The target is an AbrB/MazE/SpoVT family DNA-binding domain-containing protein from the TACK group.

Target sequence: MAKLLSKYRIELEKTGLTQLDVYRYPDHDEVRVKTPEGDVVLVKLPSHREAMSIEEFKEYVLKEVKSIKEPKKKKEK

Starting antibody Fv, with each chain numbered sequentially: VH: EVQLVESGGGLVQPGGSLRLSCATSGYTAPILSMHWMRQAPGKGLEWVAGIYPYSGTISYADSVKGRFTISVDKSKNTLYLQMNSLRAEDTAVYYCARREFYRDGGRYIFRTVWGQGTLVTVSS VL: DIQMTQSPSSLSASVGDRVTITCRASQDIYKHLNWYQQKPGKAPKLLIYYASKLQSGVPSRFSGSGSGTDYTLTISSLQPEDFATYYCQQYLTIPWTFGAGTKVEIK

The predicted pose of the binder on its target:
């Protein structure tokens, strides 16, 4: 398990993100990452990391980082 | 429900080129990745290429590196496979597949959806 | 790359039989293993993901088990519509790799 989860971190970081922290709950993980631009984002996963493929984990984190940053576009309408 | 429809297959001589298309229709679930697989007549399944839009990963099987290019037109929701320098061993039914996730009952569900395939025949 | 060795390559069985197909990965895939069913002229259909999880709409007579490098698909009571070719596939890392397939034929 620890060897597998190190592979997840290493492969995630090849995307340009830095994995800062992982919070492991009974039913899911939360991953705190830093973007190349310096933003820090907490990504809540729907499961533990190992329930996804490595590529799926990378894709989900990147998608959620983009999605979390989108709410800053809210309008006063 | 999502539907995948491949097109662009046909007969081509060795050294020729084809471009395969995979059109996506139906509901739009968030996509994780898109892939091409192939199956030679009477043979097993082989992964050909994949694209992971958010991570920027594009990867190819060794047998097709340098000859095939995978790409996505997001505006048309269409996956492509440009096949150059075709060889007899590239003869196969080509399938596209989408890795998607969607929410069901408050949980995320991951799935792979396959198209029905398009036949590519490389022969003199 | 991760090689997948599937056995047997074919088998003959009667309706009602229990069928077992095995798949071995060249390295630990941590249960990142799919099972597909394919009928002639059709696309593969996902049956089992994450080694043991039944895809929606798949009959409960299909089950998967295993961990590490060794995985098994079981059909508890074979039905006429189950005569097909079955493939395992690892999805832990790219390139995705498939077993060579097991053809299940009517006896």
């Amino acid at each position: 398990m620890a060897k597998l989860l190190s592979k997840y971190r290493i492969e995630l970081e090849k995307t340009g993100l830095t994995q800062l922290d992982v919070y492991r709950y009974p039913d899911h993980d939360e991953v705190r990452v830093k973007t190349p631009e310096g933003d820090v984002v907490l990504v809540k996963l729907p499961s533990h990391r190992e329930a996804m493929s490595i590529e799926e984990f990378k894709e989900y984190v990147l998608k959620e980082v983009k999605s979390i940053k989108e709410p800053k576009k809210k309008k006063e309408k | 429900e999502v539907q995948l429809v491949e097109s662009g297959g046909g007969l081509v001589q060795p050294g020729g080129s084809l471009r395969l298309s995979c059109a996506t229709s139906g509901y739009t679930a968030p996509i994780l990745s898109m892939h091409w697989m192939r199956q030679a007549p009477g043979k097993g399944l082989e992964w050909v290429a994949g694209i992971y839009p958010y991570s920027g990963t594009i990867s190819y099987a060794d047998s097709v590196k340098g000859r095939f290019t995978i790409s996505v037109d997001k505006s048309k929701n269409t996956l492509y496979l440009q096949m150059n320098s075709l060889r007899a061993e590239d003869t196969a039914v080509y399938y596209c597949a989408r890795r998607e996730f969607y929410r069901d009952g408050g949980r995320y569900i991951f799935r792979t959806v396959w198209g029905q395939g398009t036949l590519v025949t490389v022969s003199s | 790359d991760i090689q997948m060795t599937q056995s047997p390559s074919s088998l003959s069985a009667s309706v009602g039989d229990r069928v077992t197909i095995t798949c071995r990965a060249s390295q630990d895939i941590y249960k990142h293993l799919n099972w597909y069913q394919q009928k002639p002229g059709k696309a593969p259909k996902l049956l089992i993901y994450y080694a043991s999880k039944l895809q929606s709409g798949v009959p409960s007579r299909f089950s998967g088990s295993g961990s590490g490098t060794d995985y098994t698909l079981t059909i508890s009571s074979l039905q006429p519509e189950d005569f097909a070719t079955y493939y395992c596939q690892q999805y832990l890392t790219i390139p995705w790799t498939f077993g060579a397939g097991t053809k299940v034929e009517i006896k």

The structures and binding effects described here all come from computation, not measurement.

## Variant 1: across the VL loops

In the starting design, VL Y30, Y50 and L92 touch target L4, A51 and I54, respectively. What happens to binding with VL Y30H/Y50N/L92I?

Prediction: It likely stays put. VL H30 still reaches target L4, N50 loses its contact, and I92 only grazes the surface. The effects may offset one another. The starting design remains the template, the best so far, which only an improvement replaces.

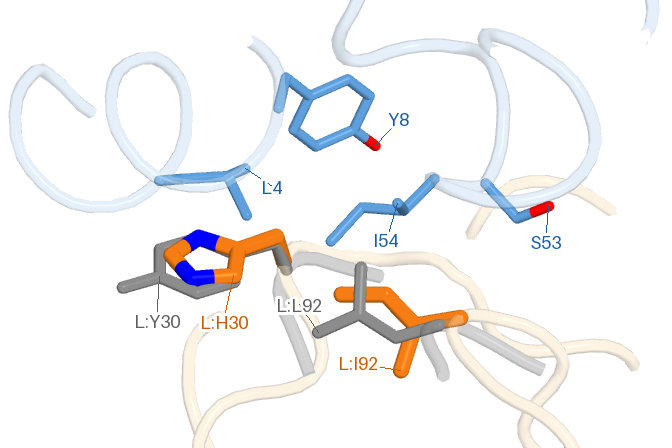
VL L92I and Y30H near target L4, Y8, S53 and I54, with old side chains gray, new ones orange and target residues blue. Each close-up shows one of several predicted models, with close polar atoms joined by dashes; the text goes by what most predictions agree on, which may be fewer bonds.

## Variant 2: VL 95

VL P95, in CDR-L3, makes no lasting contact with the target. What does P95K do to affinity?

Prediction: It raises it, and P95K joins the template. The lysine makes no lasting contact either, so contacts don't explain the gain. Removing proline's backbone constraint may let the loop settle differently.

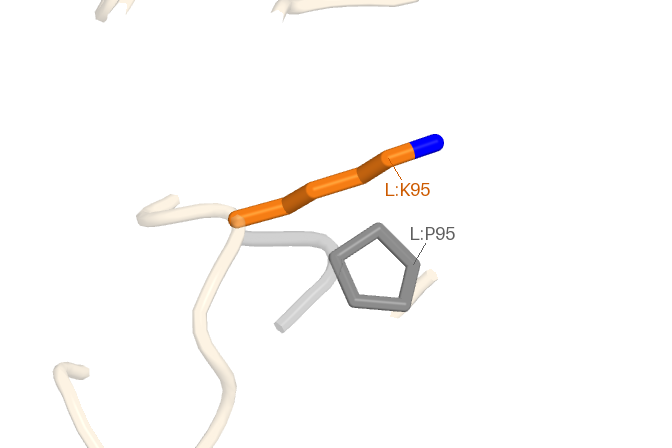
VL P95K, with no target residue close enough to draw.

## Variant 3: VH 54

VH Y54, in CDR-H2, lies against target E59, K63 and K66, with a backbone hydrogen bond to E59. Would you keep Y54F or drop it?

Prediction: Drop it; binding suffers. Phenylalanine keeps those contacts and adds target L62, but VL Y91 loses its hydrogen bond to the target A51 backbone. This charged patch may prefer a side chain with a polar tip.

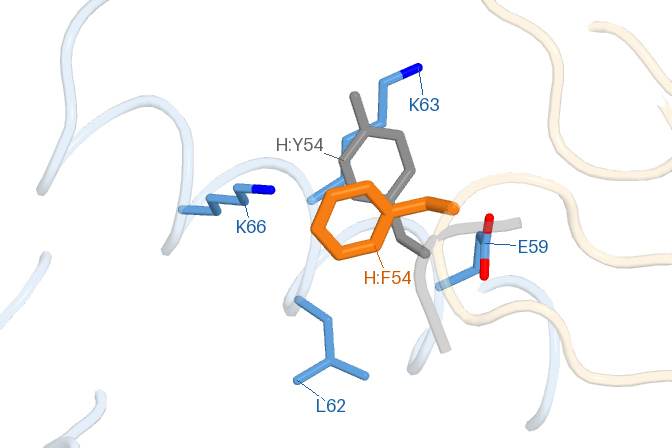
VH Y54F beside target E59, L62, K63 and K66.

## Variant 4: VH 54

VH Y54D puts a short acid where tyrosine meets target E59, K63 and K66. Is it worth trying?

Prediction: Probably not; binding falls sharply. The complex cannot be modelled reliably. Aspartate may bring its charge near target E59 without reaching the lysines.

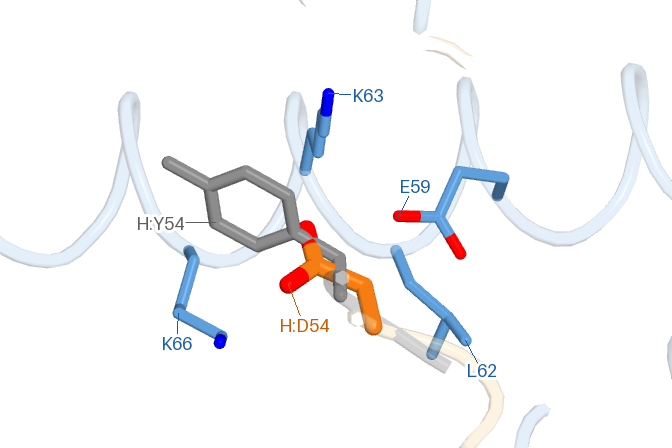
VH Y54D with target E59, L62, K63 and K66.

## Variant 5: VH 32 and 101, VL 91

VH L32 touches target M52, E56 and Y60, and VH F101 touches Y60 and K63. VL Y91 contacts target S53 and hydrogen-bonds to the A51 backbone. Does VH L32F/F101P with VL Y91E make a weaker binder?

Prediction: Yes, far weaker. No trustworthy binding arrangement emerges. Added bulk, a constrained CDR-H3 or a new acid facing an acidic surface could each be responsible.

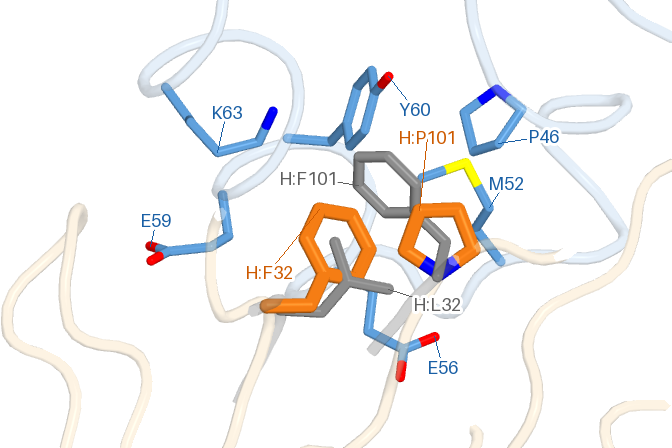
VH L32F and F101P around target M52, E56, Y60 and K63.

## Variant 6: VL 50

VL Y50, in CDR-L2, rests against target E50 and A51. Is Y50N alone likely to harm binding?

Prediction: Yes, likely harmful. Asparagine seems too short to stay in touch, and VL Y91 loses target S53. The accompanying substitutions in variant 1, or its different template, may have masked this cost.

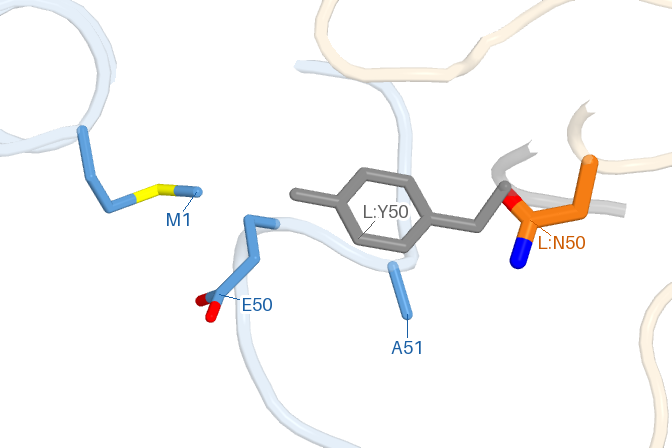
VL Y50N near target E50 and A51.

## Variant 7: VL 94

VL I94, in CDR-L3, sits against target E55. What happens to binding in the I94T variant?

Prediction: It likely goes up, so I94T enters the template. Threonine keeps the contact and VH S55 gains a hydrogen bond to target E55, though VL Y91 loses target S53. A small polar neighbor plausibly suits the glutamate better than a hydrocarbon does.

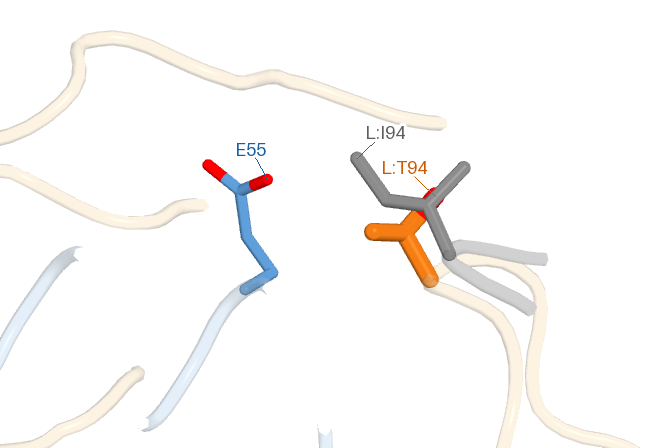
VL I94T next to target E55.

## Variant 8: VH 54

VH Y54E replaces the ring against target E59, K63 and K66 with a flexible acid. What does that do to affinity?

Prediction: It lowers it greatly. VH E54 loses target K66 and sits close to the like charge of E59, which probably repels it. The binder shifts, breaking the hydrogen bonds from VL H32 to target Y8 and from VL Y91 to target A51.

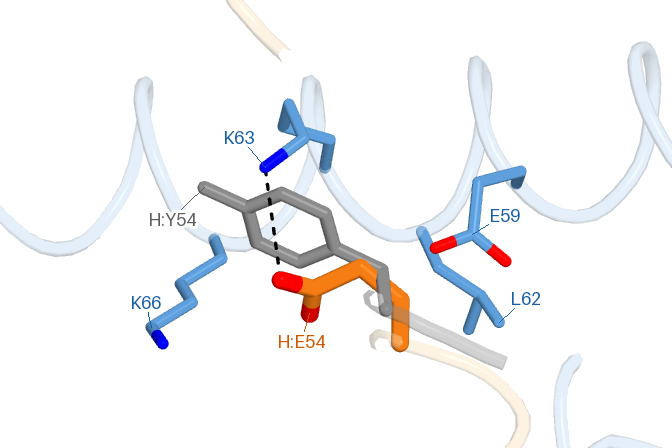
VH Y54E among target E59, L62, K63 and K66.

## Variant 9: VH 101 and 110, VL 50

In CDR-H3, VH F101 touches target P46 and Y60, while VH F110 covers P46, S47 and M52. VL Y50 meets target E50 and A51. Would you keep VH F101L/F110L with VL Y50Q?

Prediction: Drop it; binding weakens. VH L101 preserves its contacts, but VH L110 retains only target M52 and VL Q50 only A51. VL Y91 also loses its hydrogen bond. The smaller side chains probably cover too little, though no single substitution can be blamed.

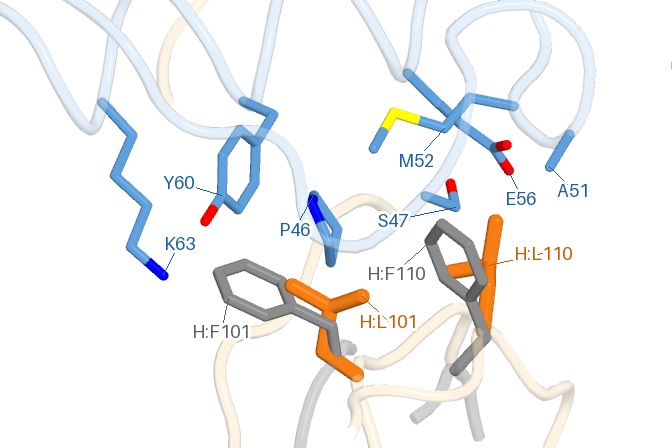
VH F101L and F110L by target P46, S47, M52 and Y60.

## Variant 10: VH 54, VL 32 and 91

VL H32 hydrogen-bonds to target Y8 and the backbone of E50 and M52, and VL Y91 to the A51 backbone. VH Y54 faces target E59, K63 and K66. Is VH Y54K with VL H32I/Y91T worth it?

Prediction: Probably not; binding drops steeply. The model finds no convincing complex. Isoleucine cannot make histidine's hydrogen bonds, threonine lacks tyrosine's reach, and lysine would face other lysines, so several causes are plausible.

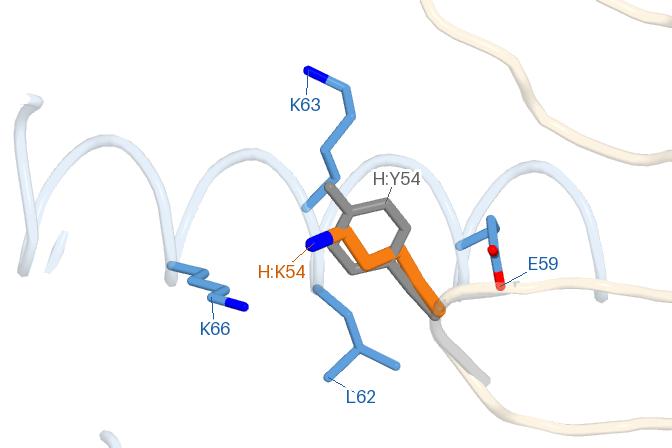
VH Y54K with target E59, L62, K63 and K66.

## Variant 11: VL 50

VL Y50K offers a positive charge where tyrosine touches target E50 and A51. Does it weaken the binder?

Prediction: Yes, it binds more weakly. Lysine touches only target A51, forming no salt bridge with E50, and VL Y91 loses its hydrogen bond. The ring's broad face seems more useful here than an opposite charge.

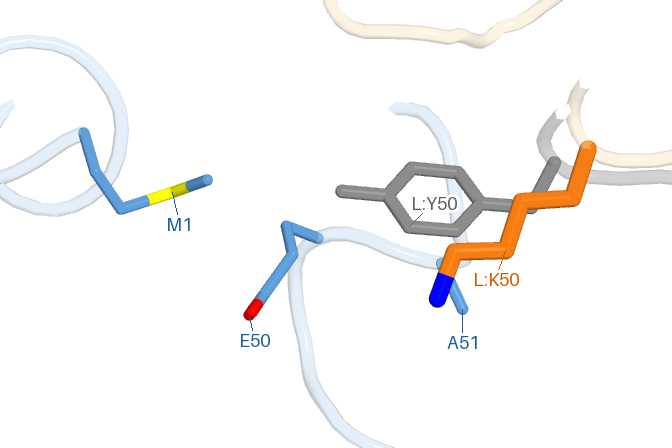
VL Y50K beside target E50 and A51.

## Variant 12: VH 29

VH A29, in CDR-H1, has no persistent target contact. Is A29F likely to be harmful?

Prediction: No, likely neutral. Phenylalanine finds no regular partner either, so its bulk apparently goes unused. The template is unchanged.

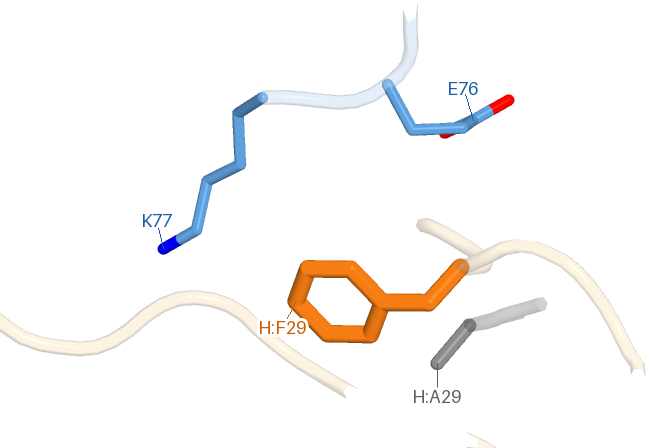
VH A29F with target E76 and K77.

## Variant 13: VH 32

VH L32, in CDR-H1, leans on target E56 and Y60. What happens to binding with L32S?

Prediction: It likely holds steady. Serine keeps target E56 and gives up Y60, suggesting that this hydrophobic contact contributes little. The template keeps leucine.

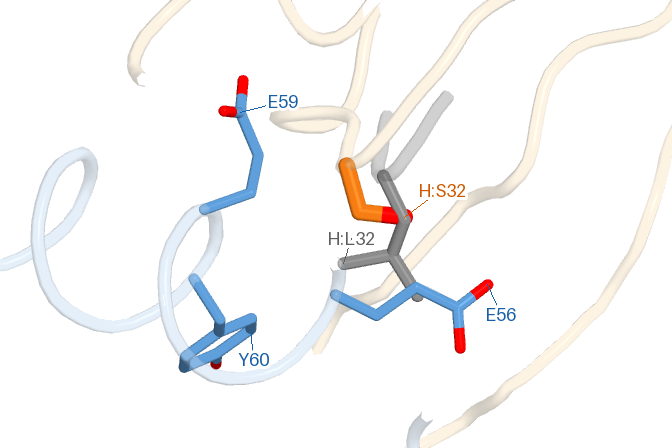
VH L32S near target E56, E59 and Y60.

## Variant 14: VH 108

VH Y108, in CDR-H3, lies against target P46. What does Y108F do to affinity?

Prediction: It leaves it about unchanged. The ring still meets the proline, so the hydroxyl appears dispensable. Tyrosine stays in the template.

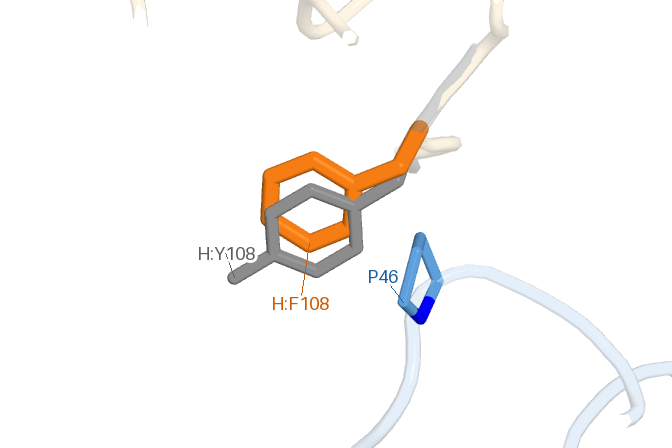
VH Y108F against target P46.

## Variant 15: VL 30, 32 and 50

VL Y30 touches target L4, VL Y50 touches E50 and A51, and VL H32 hydrogen-bonds to Y8, E50 and M52. Would you keep or drop VL Y30L/H32N/Y50H?

Prediction: Drop it; binding suffers badly. VL L30 keeps target L4, but VL H50 holds only A51, and VL N32 trades histidine's hydrogen bonds for one to the S53 backbone. VL Y91 loses its bond too. Dismantling this network is a likely cause, though the substitutions' effects cannot be separated.

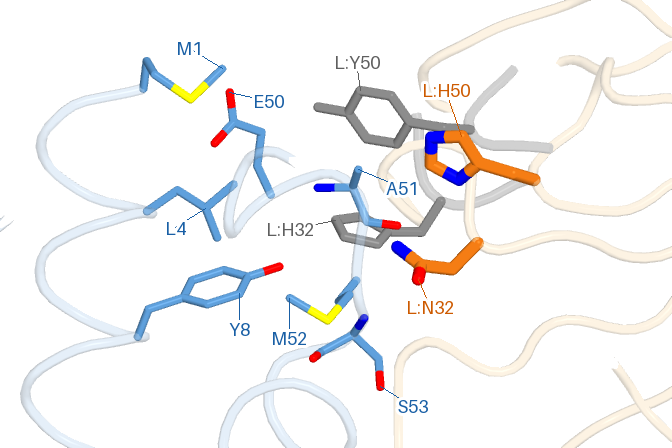
VL H32N and Y50H around target Y8, E50, A51, M52 and S53.

## Variant 16: VH 54, VL 92 and 93

VH Y54 contacts target E59, K63 and K66. VL L92 just brushes target S53, and VL T93 has no regular partner. Is VH Y54E with VL L92D/T93S worth it?

Prediction: Probably, yes; binding improves, and all three enter the template. VH E54 now forms a salt bridge with target K66 and keeps its backbone bond to E59. VL H32 and Y91 gain contacts with target M52 and E56, respectively.

Y54E alone fared far worse on the same template, so the VL pair changes the outcome. VL D92 and S93 add no contacts themselves, but may favor a fit that lets the glutamate reach the lysine.

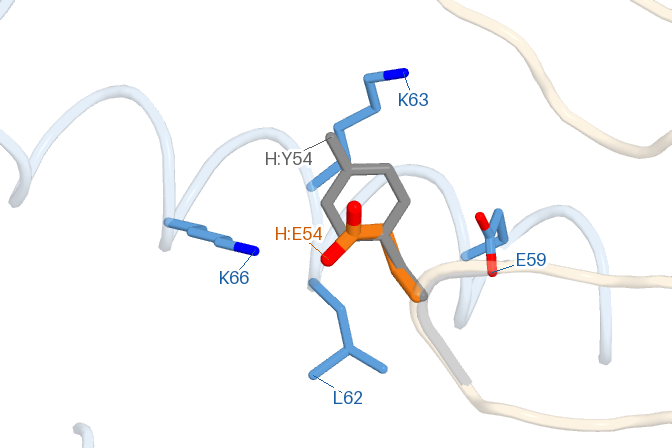
VH Y54E facing target E59, L62, K63 and K66.

## Variant 17: VH 55 and 110, VL 91

VH S55 hydrogen-bonds to target E55 and E59, and VH F110 covers A51 and M52. VL Y91 bonds to the target A51 backbone and touches M52 and E56. Does VH S55Q/F110R with VL Y91P give a weaker binder?

Prediction: Yes, much weaker. VH Q55 gains contacts with target K58 and L62, but VH R110 and VL P91 hardly reach the target, and VH T57 loses its bond to target E55. Removing both rings from target A51 and M52 may outweigh anything glutamine adds.

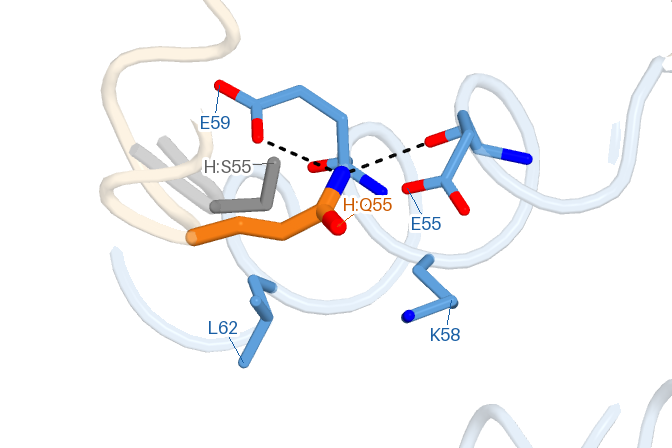
VH S55Q with target E55, K58, E59 and L62.

## Variant 18: VH 101

VH F101 touches target P46, M52 and Y60. Is F101A likely to harm binding?

Prediction: No, likely neutral. Alanine still meets target P46 and Y60, while VH F110 gains contact with P46, perhaps compensating. The template keeps phenylalanine.

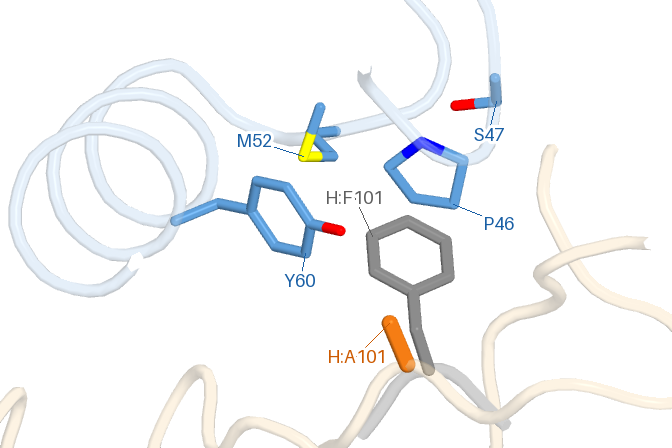
VH F101A by target P46, S47, M52 and Y60.

## What this target wants

The best design is variant 16, which carries VH Y54E and VL L92D/T93S/I94T/P95K and is predicted to bind far better than the start.

Final sequence: VH: EVQLVESGGGLVQPGGSLRLSCATSGYTAPILSMHWMRQAPGKGLEWVAGIYPESGTISYADSVKGRFTISVDKSKNTLYLQMNSLRAEDTAVYYCARREFYRDGGRYIFRTVWGQGTLVTVSS VL: DIQMTQSPSSLSASVGDRVTITCRASQDIYKHLNWYQQKPGKAPKLLIYYASKLQSGVPSRFSGSGSGTDYTLTISSLQPEDFATYYCQQYDSTKWTFGAGTKVEIK

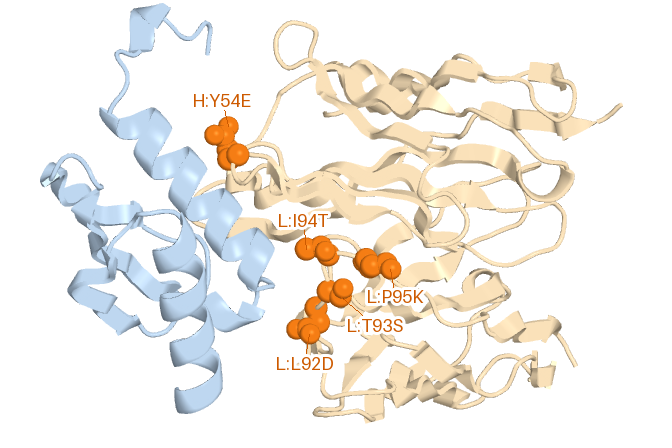
The final complex, target pale blue and binder pale orange, with side chains changed from the start as orange spheres.

Around target E50 to M52, the predictions favor tyrosine at VL 50, hydrogen bonds from VL H32 and Y91, and a ring at VH 110. The last three positions were changed only in combinations, so their individual importance is less certain.

Along the target's acidic helix, the favored model has small polar side chains at VL 94, VH 55 and VH 57 around E55, and a salt bridge from VH R99 to E56. At VH 54, tyrosine is preferred over phenylalanine or aspartate, while glutamate is favored only alongside VL L92D/T93S, where it pairs with target K66. Lysine is preferred over proline at VL 95, despite making no lasting contact.

VH 29, 32, 101 and 108 tolerate the single substitutions tried. The predictions argue against stripping the rings and hydrogen bonds around target A51 and M52, and against adding a charge just because an opposite one lies nearby.